# Design review: a nanobody against citrate lyase acyl carrier protein

Target, bacterial citrate lyase acyl carrier protein: MKMGQAGTLESNDIIITVSEAEKGSGIQVELTSIVLPQFGQMIRHTLERVCQHEGVTDVLITASDKGALDYTIAARLKTALQRAGMI

Starting nanobody, numbered sequentially along the chain: QVQLQESGGGLVAAGGSLRLSCAASGNISSIGAMGWYRQAPGKERELVASIFSRGTTSYADSVKGRFTISRDNAKNTVYLAMASLKPEDTAVYYCAANETRGGWVIVPPRDGADYWGQGTQVTVSS

Folding the sequences together gives this model.
């Protein structure tokens, strides 16, 4: 089972871990965030956008957000996917 | 409906240990995360620890290294083992649970969990 992780637990960052999910299961997300609900739509949109752009359809994403900006979220997810060998 | 029953609170001296339990019952098949929140007098409720159904845990910075969350799936029970307790840990501790919806489960920072226990008091004397 391949996993990839990027980010930190520091303020204004997000730590993201990804692993492959079963074919057909789609994007599965376990999310803890200190800024939800104010930024929940942004976090969701960003994670979905990166997966769509990178062609990733079946993935488990586990994330702990401490107020990351959308650019940071996108960069961390892409790096985690690369480290997992999914892109 | 899901019911959450907390137990294990009480009075303990600083430096001591305590273990909280939260038993879940009812229609629990869709529960994707469980966790503990606390509210000290005069403060906002805060997330202390969470555990997702796949086993991933998360902790507040103030309790890292001292508290451990764990789960016994056979008993549908989540535990919070609290060690090296400080007077600052004095609070009402609430068990909470969240459903998975459309592949997503979210643990919110203060309120908004799907289900809540009634709370159990933990008092740490100096």
């Amino acid at each position: 089972m391949k996993m990839g992780q990027a980010g930190t637990l520091e303020s204004n960052d997000i730590i993201i871990t990804v692993s492959e999910a079963e074919k057909g299961s789609g994007i599965q997300v376990e999310l803890t965030s200190i800024v939800l609900p104010q930024f929940g739509q942004m976090i969701r949109h960003t994670l979905e956008r990166v997966c769509q752009h990178e062609g990733v359809t079946d993935v488990l994403i586990t994330a702990s957000d401490k107020g990351a900006l959308d650019y940071t979220i996108a960069a961390r997810l892409k790096t985690a996917l690369q480290r997992a060998g999914m892109i | 409906q899901v019911q959450l029953q907390e137990s294990g609170g009480g009075l303990v001296a600083a430096g001591g240990s305590l273990r909280l339990s939260c038993a879940a019952s009812g229609n629990i098949s869709s529960i994707g995360a469980m966790g503990w929140y606390r509210q000290a007098p005069g403060k906002e409720r805060e997330l202390v620890a969470s555990i997702f159904s796949r086993g991933t845990t998360s902790y507040a910075d103030s309790v890292k290294g001292r508290f451990t969350i764990s789960r016994d799936n056979a008993k549908n029970t989540v535990y919070l083992a609290m060690a090296s307790l400080k007077p600052e840990d004095t609070a009402v501790y609430y068990c909470a649970a969240n459903e998975t919806r459309g592949g997503w489960v979210i643990v919110p920072p203060r309120d908004g969990a799907d289900y809540w226990g009634q709370g159990t008091q933990v008092t740490v004397s100096s």

The structures and binding effects described here may be plausible, but all were computed rather than measured.

## 1. Thr56→Ile

The CDR2 mutation Thr56→Ile ranked far worse than the starting design. The binder's threonine had rested against Thr62 on a target strand, whereas the variant could not be placed on the target with confidence. Isoleucine keeps the branched shape but adds bulk and lacks the hydroxyl, so this spot may prefer a small, polar side chain.

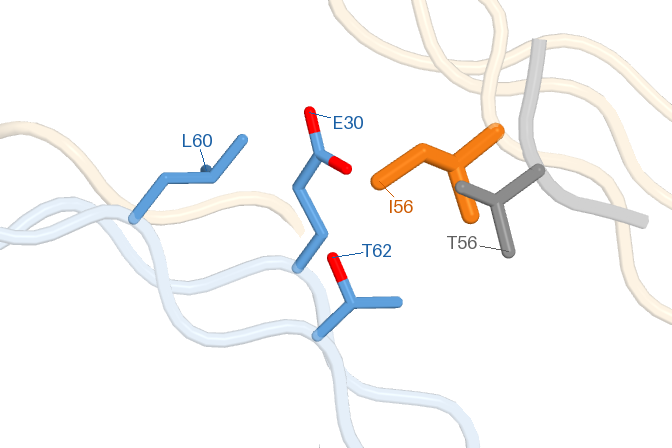
Thr56→Ile is shown with the old side chain in gray, the new one in orange, and target residues Glu30, Leu60 and Thr62 in blue. Only one of the repeated predictions is pictured each time, with dashes for its possible hydrogen bonds; the description keeps to bonds found in a majority of the models.

## 2. Arg54→Asn

Arg54→Asn, also in CDR2, was predicted to be very harmful. In the starting design, the arginine lay across the target's strand residues Glu30 and Leu60; with asparagine, no reliable complex emerged. The shorter, neutral side chain probably lacked both the reach to cover Leu60 and a charge to complement Glu30.

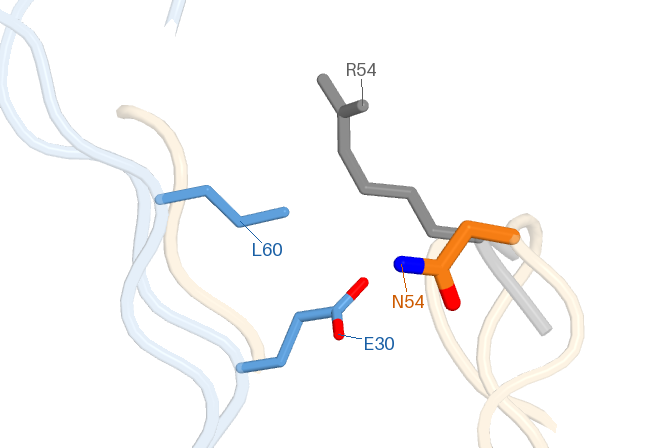
Arg54→Asn is shown beside the target's Glu30 and Leu60.

## 3. Pro109→Ile

In CDR3, Pro109→Ile produced a large predicted loss against the starting design. Proline had nestled against Ile34 and Leu36 in a target loop, and the variant's position on the target was uncertain. Hydrophobicity alone was apparently not enough here, perhaps because proline's ring also helped to shape the binder's backbone.

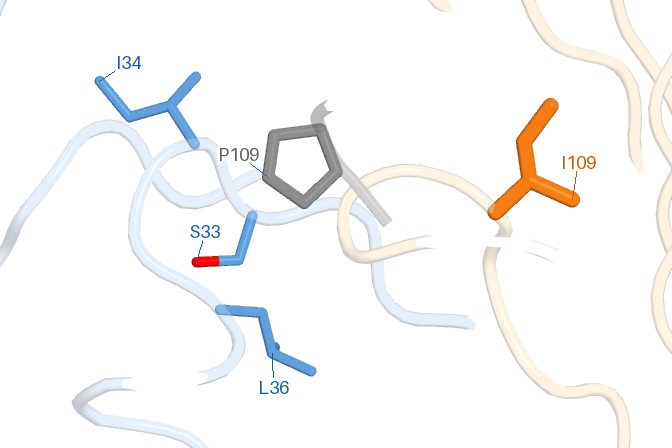
Pro109→Ile appears with target residues Ser33, Ile34 and Leu36.

## 4. Pro109→Arg

Pro109→Arg underperformed the starting design in silico by a wide margin. It removed the ring that had touched the target's Ile34 and Leu36, and left no trustworthy arrangement in which to read new contacts. A long, positive side chain may be a poor match for these hydrophobic residues and for the target's nearby Lys66.

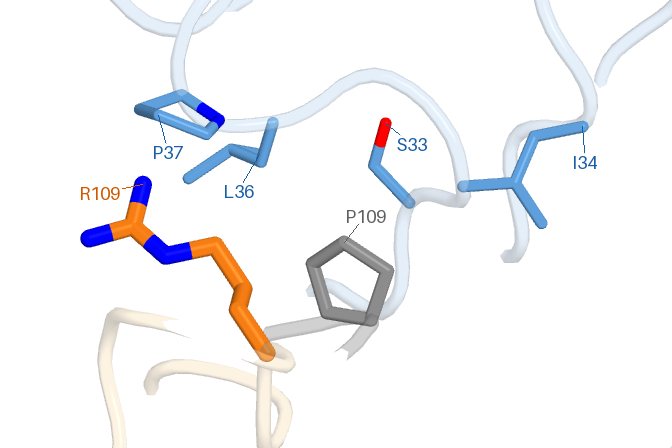
Pro109→Arg is drawn with the target's Ser33, Ile34, Leu36 and Pro37.

## 5. Ile28→Thr

The CDR1 mutation Ile28→Thr was predicted to be harmless, ranking about level with the starting design. Neither side chain made a lasting contact with the target, which probably explains why a smaller, more polar residue mattered so little. The starting sequence remained the best design so far.

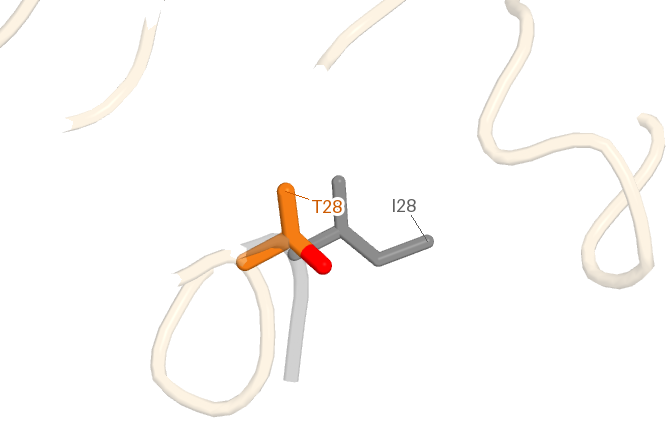
Ile28→Thr is shown with no target residue close enough to be drawn.

## 6. Pro109→Glu

Pro109→Glu brought a large predicted gain and became the best design so far. Where proline had touched the target's Ile34 and Leu36, glutamate lay along Thr32, Ser33 and Ile34, made a backbone-to-backbone hydrogen bond with Ser33, and formed a salt bridge with Lys66. Unlike proline, glutamate has a backbone NH to donate, but so do isoleucine and arginine, so its side chain probably mattered as well.

Elsewhere, the binder's framework residue Asp61 gave up its own salt bridge to target Lys66. Binder Thr56 left target Thr62 and hydrogen-bonded to Glu30, while binder Phe52 lost contact with target Leu31.

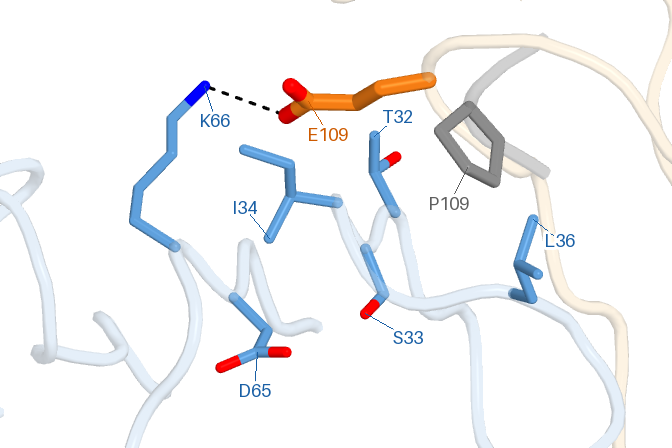
Pro109→Glu is shown among target residues Thr32, Ser33, Ile34, Leu36, Asp65 and Lys66.

## 7. Glu109→Trp

Glu109→Trp ranked worse than the best design so far, and glutamate was kept. Tryptophan preserved the backbone hydrogen bond to target Ser33 and leaned on Ser33, Ile34 and Lys66, but could not form a salt bridge. The earlier contacts of binder Phe52, Thr56 and Asp61 returned. The comparison suggests that, from this position, pairing charges with target Lys66 was worth more than covering it with an aromatic ring.

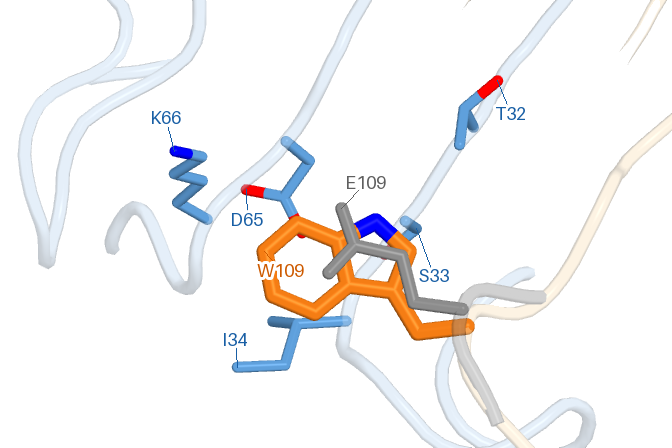
Glu109→Trp appears with the target's Thr32, Ser33, Ile34, Asp65 and Lys66.

## 8. Phe52→Leu/Gly112→Ser

Together, Phe52→Leu/Gly112→Ser were predicted to be strongly harmful and were not kept. Phe52 in CDR2 had sat against target Glu30, while Gly112 in CDR3 had no persistent partner on the target. The variant gave no dependable binding geometry. Losing the flat aromatic face is one possible cause and restricting a flexible glycine is another, but their effects could not be separated.

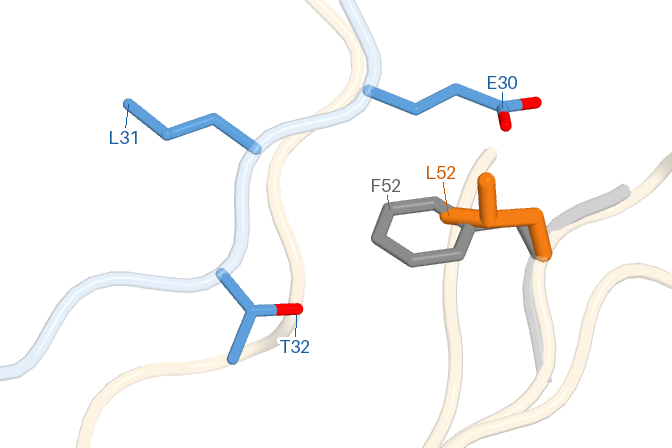
Phe52→Leu is drawn beside target residues Glu30, Leu31 and Thr32.

## 9. Gly102→Arg/Gly103→Arg

The CDR3 variant Gly102→Arg/Gly103→Arg ranked far below the best design so far. Gly102 had only grazed the target's Ile27 and Arg44, but Gly103 had paired its backbone with that of Val29 in a target strand. With both arginines present, the complex could not be modelled reliably. They may have distorted the loop's approach to the strand or been repelled by target Arg44, and neither can be blamed alone.

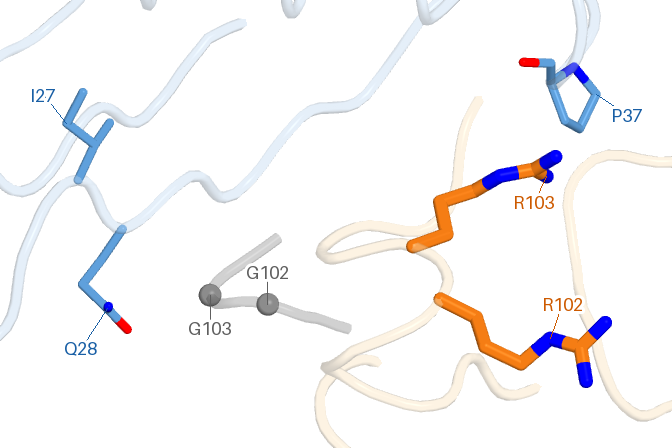
Gly102→Arg/Gly103→Arg is shown with the target's Ile27, Gln28 and Pro37.

## 10. Trp104→Arg

A large predicted loss followed Trp104→Arg in CDR3, so tryptophan stayed. Its ring had fitted between the target's strand residue Val29, helix residue Arg44 and Leu47. Arginine still touched Val29 and Arg44 and gained a salt bridge to target Glu48, but it lost Leu47, brought its positive charge close to Arg44, and the binder shifted on the target. The new ion pair apparently could not offset that repulsion and the missing ring.

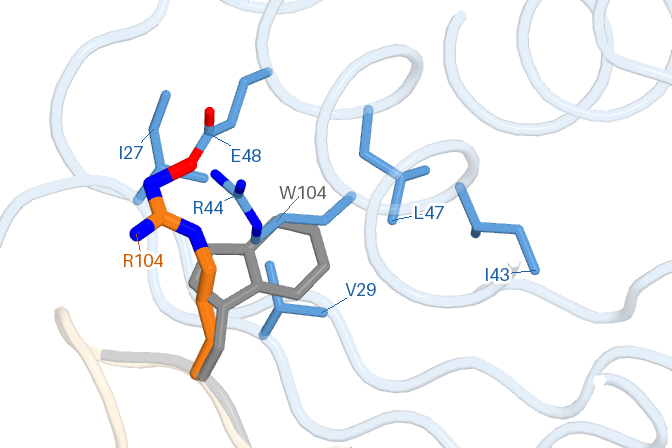
Trp104→Arg appears among target residues Ile27, Val29, Ile43, Arg44, Leu47 and Glu48.

## 11. Arg54→Tyr/Glu109→Leu

Arg54→Tyr/Glu109→Leu greatly underperformed the best design so far in silico. Binder Arg54 had covered target Glu30 and Leu60, and Glu109 had engaged the target's Ser33 backbone and Lys66. No convincing placement was found for the variant. Each mutation removed a charge that complemented the target, so either or both could have been responsible.

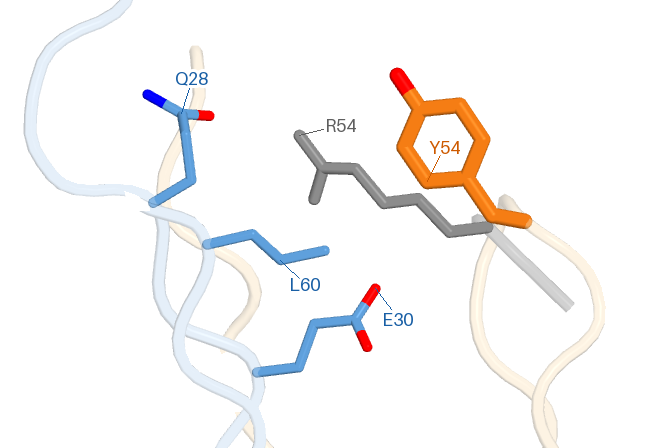
Arg54→Tyr is drawn with the target's Gln28, Glu30 and Leu60.

## 12. Phe52→Pro/Ile106→Leu

The pair Phe52→Pro/Ile106→Leu ranked far worse and was dropped. Phe52 in CDR2 and Ile106 in CDR3 had touched neighbouring residues of the target strand, Glu30 and Leu31 respectively, while the variant's binding mode was unresolved. Proline could have disturbed the CDR2 backbone, and leucine lacks the β-branching that suits an extended strand. The result did not distinguish between these explanations.

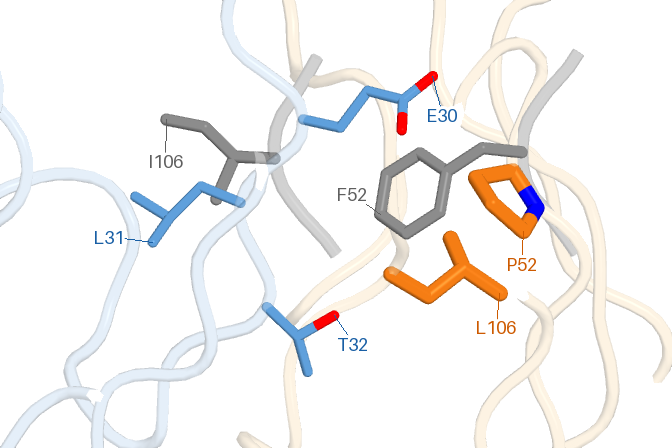
Phe52→Pro/Ile106→Leu is shown alongside target residues Glu30, Leu31 and Thr32.

## 13. Trp104→Tyr

Trp104→Tyr was predicted to be helpful, and it joined Glu109 in the best design so far. Tyrosine kept the ring contacts with the target's Val29 and Arg44 and exchanged Leu47 for Glu48, with which it also formed a hydrogen bond. Elsewhere in CDR3, Arg101 gained a backbone hydrogen bond to target Arg44, and Pro108 settled against target Pro37. A neutral ring with a polar tip seems to suit this partly hydrophobic, partly charged site, reaching Glu48 without the repulsion that arginine introduced.

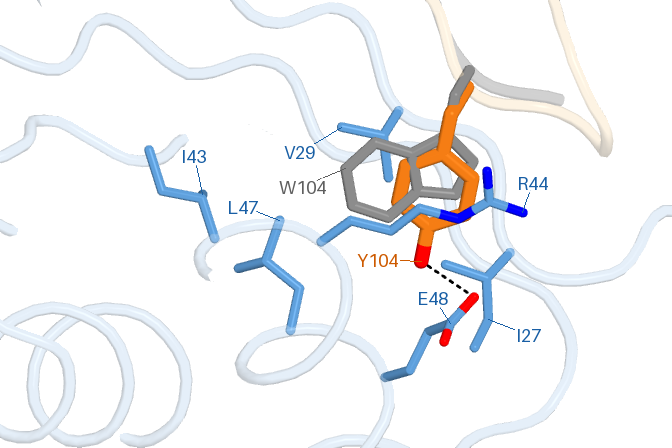
Trp104→Tyr is shown among the target's Ile27, Val29, Ile43, Arg44, Leu47 and Glu48.

## 14. Val105→Lys

Against the best design so far, Val105→Lys was a large predicted loss. This CDR3 valine had formed backbone hydrogen bonds with the target's Val29 and Leu31 while resting on Glu30. Lysine might look like a natural partner for that glutamate, yet the variant had no well-defined position on the target. A compact, β-branched residue that supports strand pairing may matter more here than an opposite charge.

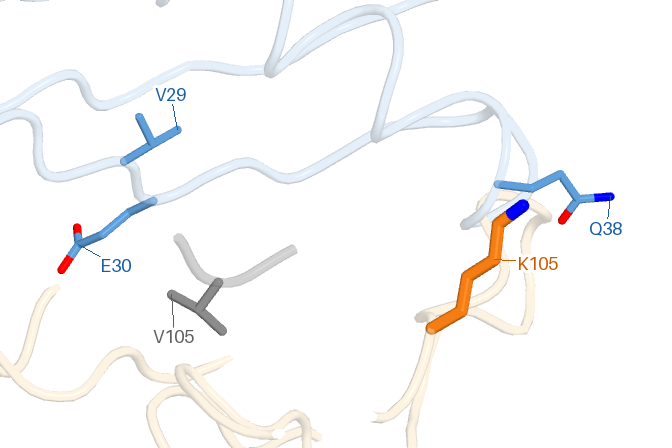
Val105→Lys appears with target residues Val29, Glu30 and Gln38.

## 15. Gly103→Tyr/Tyr104→Glu

Gly103→Tyr/Tyr104→Glu was predicted to be severely harmful, and neither mutation was carried forward. The glycine had hydrogen-bonded to the backbone of target Val29, and the tyrosine had contacted Val29, Arg44 and Glu48. The modelled complex was too uncertain to show what replaced these interactions. Bulk at position 103 may have hindered the pairing, while glutamate at 104 removed the ring and could have been repelled by target Glu48.

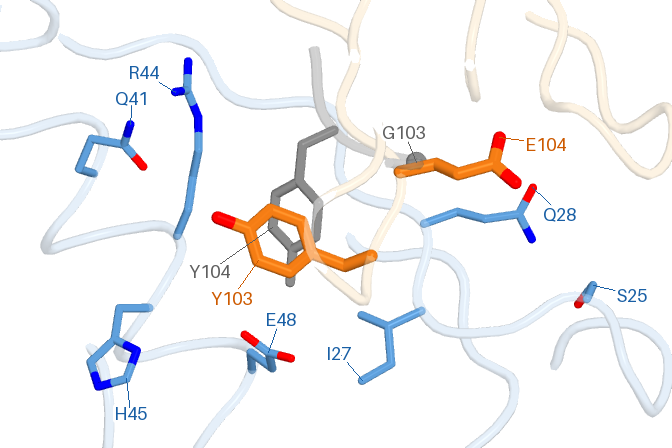
Gly103→Tyr/Tyr104→Glu is drawn with target residues including Ile27, Gln28, Arg44 and Glu48.

## 16. Glu109→Asp

Glu109→Asp ranked far worse than the best design so far. Glutamate had run along the target's Thr32, Ser33 and Ile34 and paired with Lys66, whereas aspartate yielded no credible docked structure. The two carry the same charge and differ by one methylene group, so charge alone was evidently insufficient. Glutamate's extra length probably let it reach the lysine while its backbone stayed paired with Ser33.

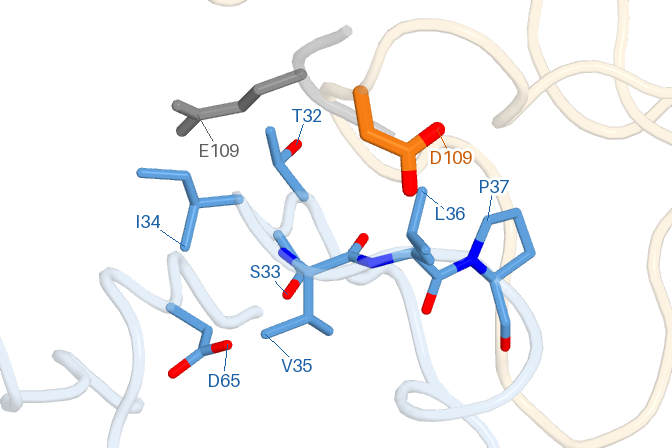
Glu109→Asp is shown with the target's Thr32 through Pro37 and Asp65.

## 17. Arg110→Ala

Arg110→Ala in CDR3 gave neither a predicted gain nor a loss, and the best design so far was unchanged. Neither arginine nor alanine touched the target consistently. Although it sat next to the sensitive Glu109, this long, charged side chain appeared dispensable to the modelled interface.

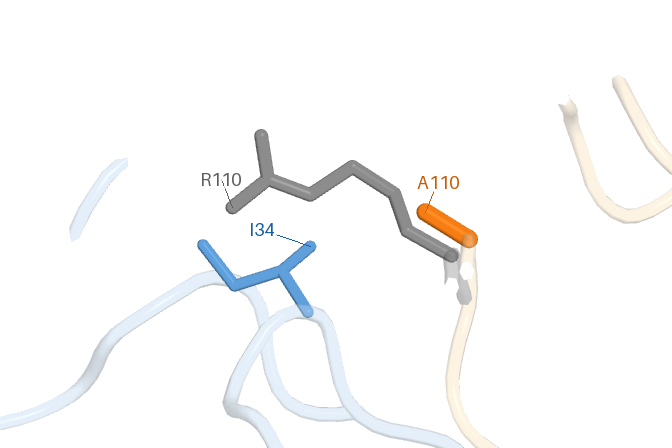
Arg110→Ala appears with the target's Ile34.

## 18. Ile106→Val/Pro108→Tyr

The CDR3 variant Ile106→Val/Pro108→Tyr outperformed the best design so far in silico and replaced it. Valine kept isoleucine's β-branching and its contact with target Leu31. Proline had touched only the target's Pro37, but tyrosine spread across Val35 and Leu36 in the loop and Pro37 and Gly40 in the adjoining helix. Broader cover of this nonpolar patch is a plausible explanation, although neither mutation was tested alone.

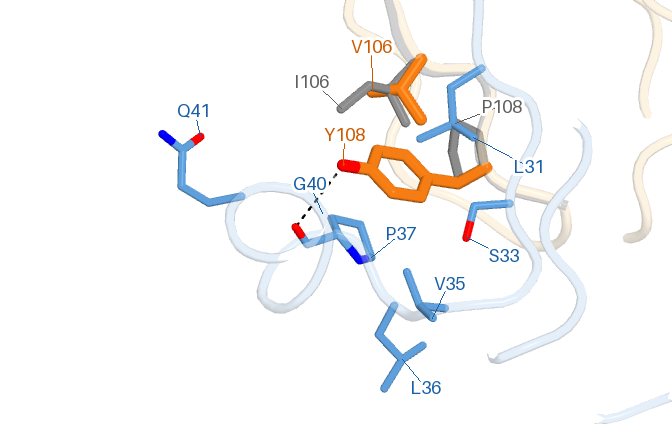
Ile106→Val/Pro108→Tyr is drawn with target residues including Leu31, Val35, Leu36, Pro37 and Gly40.

## 19. Gly102→Asp

Gly102→Asp was predicted to be harmless but no real help, so glycine was retained. In the best design so far, this CDR3 glycine had a backbone hydrogen bond to target Arg44. Aspartate only brushed the target's Ile27 and Arg44 and formed no salt bridge. The contacts did not explain why losing the hydrogen bond had so little effect.

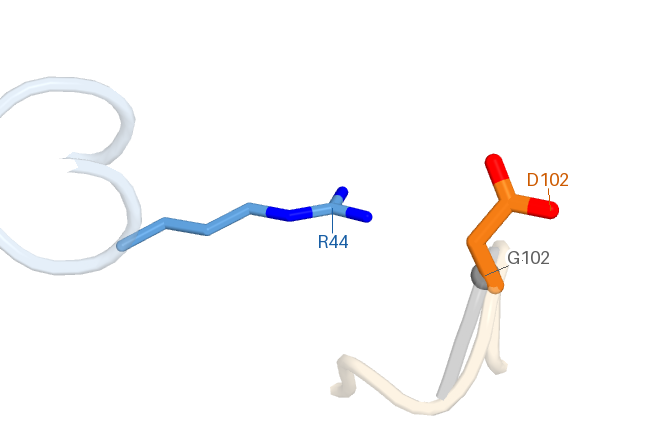
Gly102→Asp is shown beside the target's Arg44.

## The final design

The best design overall came from variant 18. It carried Trp104→Tyr/Ile106→Val/Pro108→Tyr/Pro109→Glu, ranked far better than the starting nanobody, and had a confidently predicted interface.

Final sequence: QVQLQESGGGLVAAGGSLRLSCAASGNISSIGAMGWYRQAPGKERELVASIFSRGTTSYADSVKGRFTISRDNAKNTVYLAMASLKPEDTAVYYCAANETRGGYVVVYERDGADYWGQGTQVTVSS

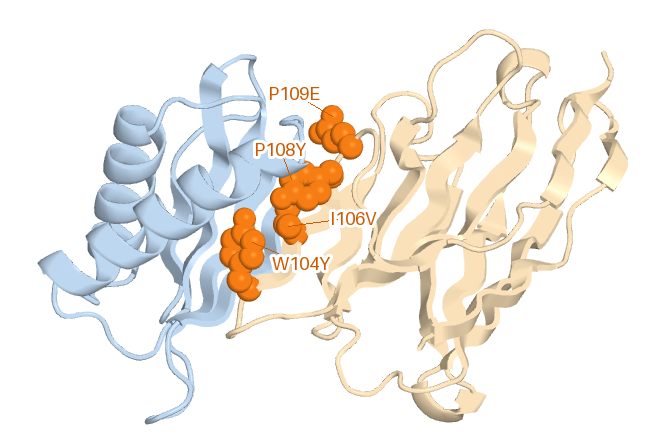
The whole final complex is shown with the target in pale blue, the binder in pale orange, and the side chains that differ from the start as orange spheres.

## What the predictions favored

The predictions favored a CDR3 that ran alongside the target's strand from Val29 to Ser33, joined backbone to backbone through binder Gly103, Val105, Val107 and Glu109. The best design had glycine at 103 and compact, β-branched residues at 105 through 107. Aromatic rings flanked this segment. Binder Tyr104 lay against target Val29, Leu31 and Arg44, and in the final model its hydrogen bond went to the backbone of Gly40 instead of to Glu48. Binder Tyr108, which arrived together with Val106, covered the target's Val35, Leu36, Pro37 and Gly40. At binder position 109, glutamate ranked best of the residues tried, apparently having both the charge and the reach for target Lys66.

CDR2 supported this by gathering around target Glu30, with an aromatic ring from Phe52, a salt bridge from Arg54 and a hydrogen bond from Thr56. The mutations tried at binder positions 28, 102 and 110 made little predicted difference.

The predictions argued against asparagine at binder position 54, isoleucine at 56, a positive charge at 104 or 105, and isoleucine, arginine or aspartate at 109, where tryptophan was a milder loss. Replacing binder Phe52 or Gly103 also looked risky, though each was only ever changed alongside another residue.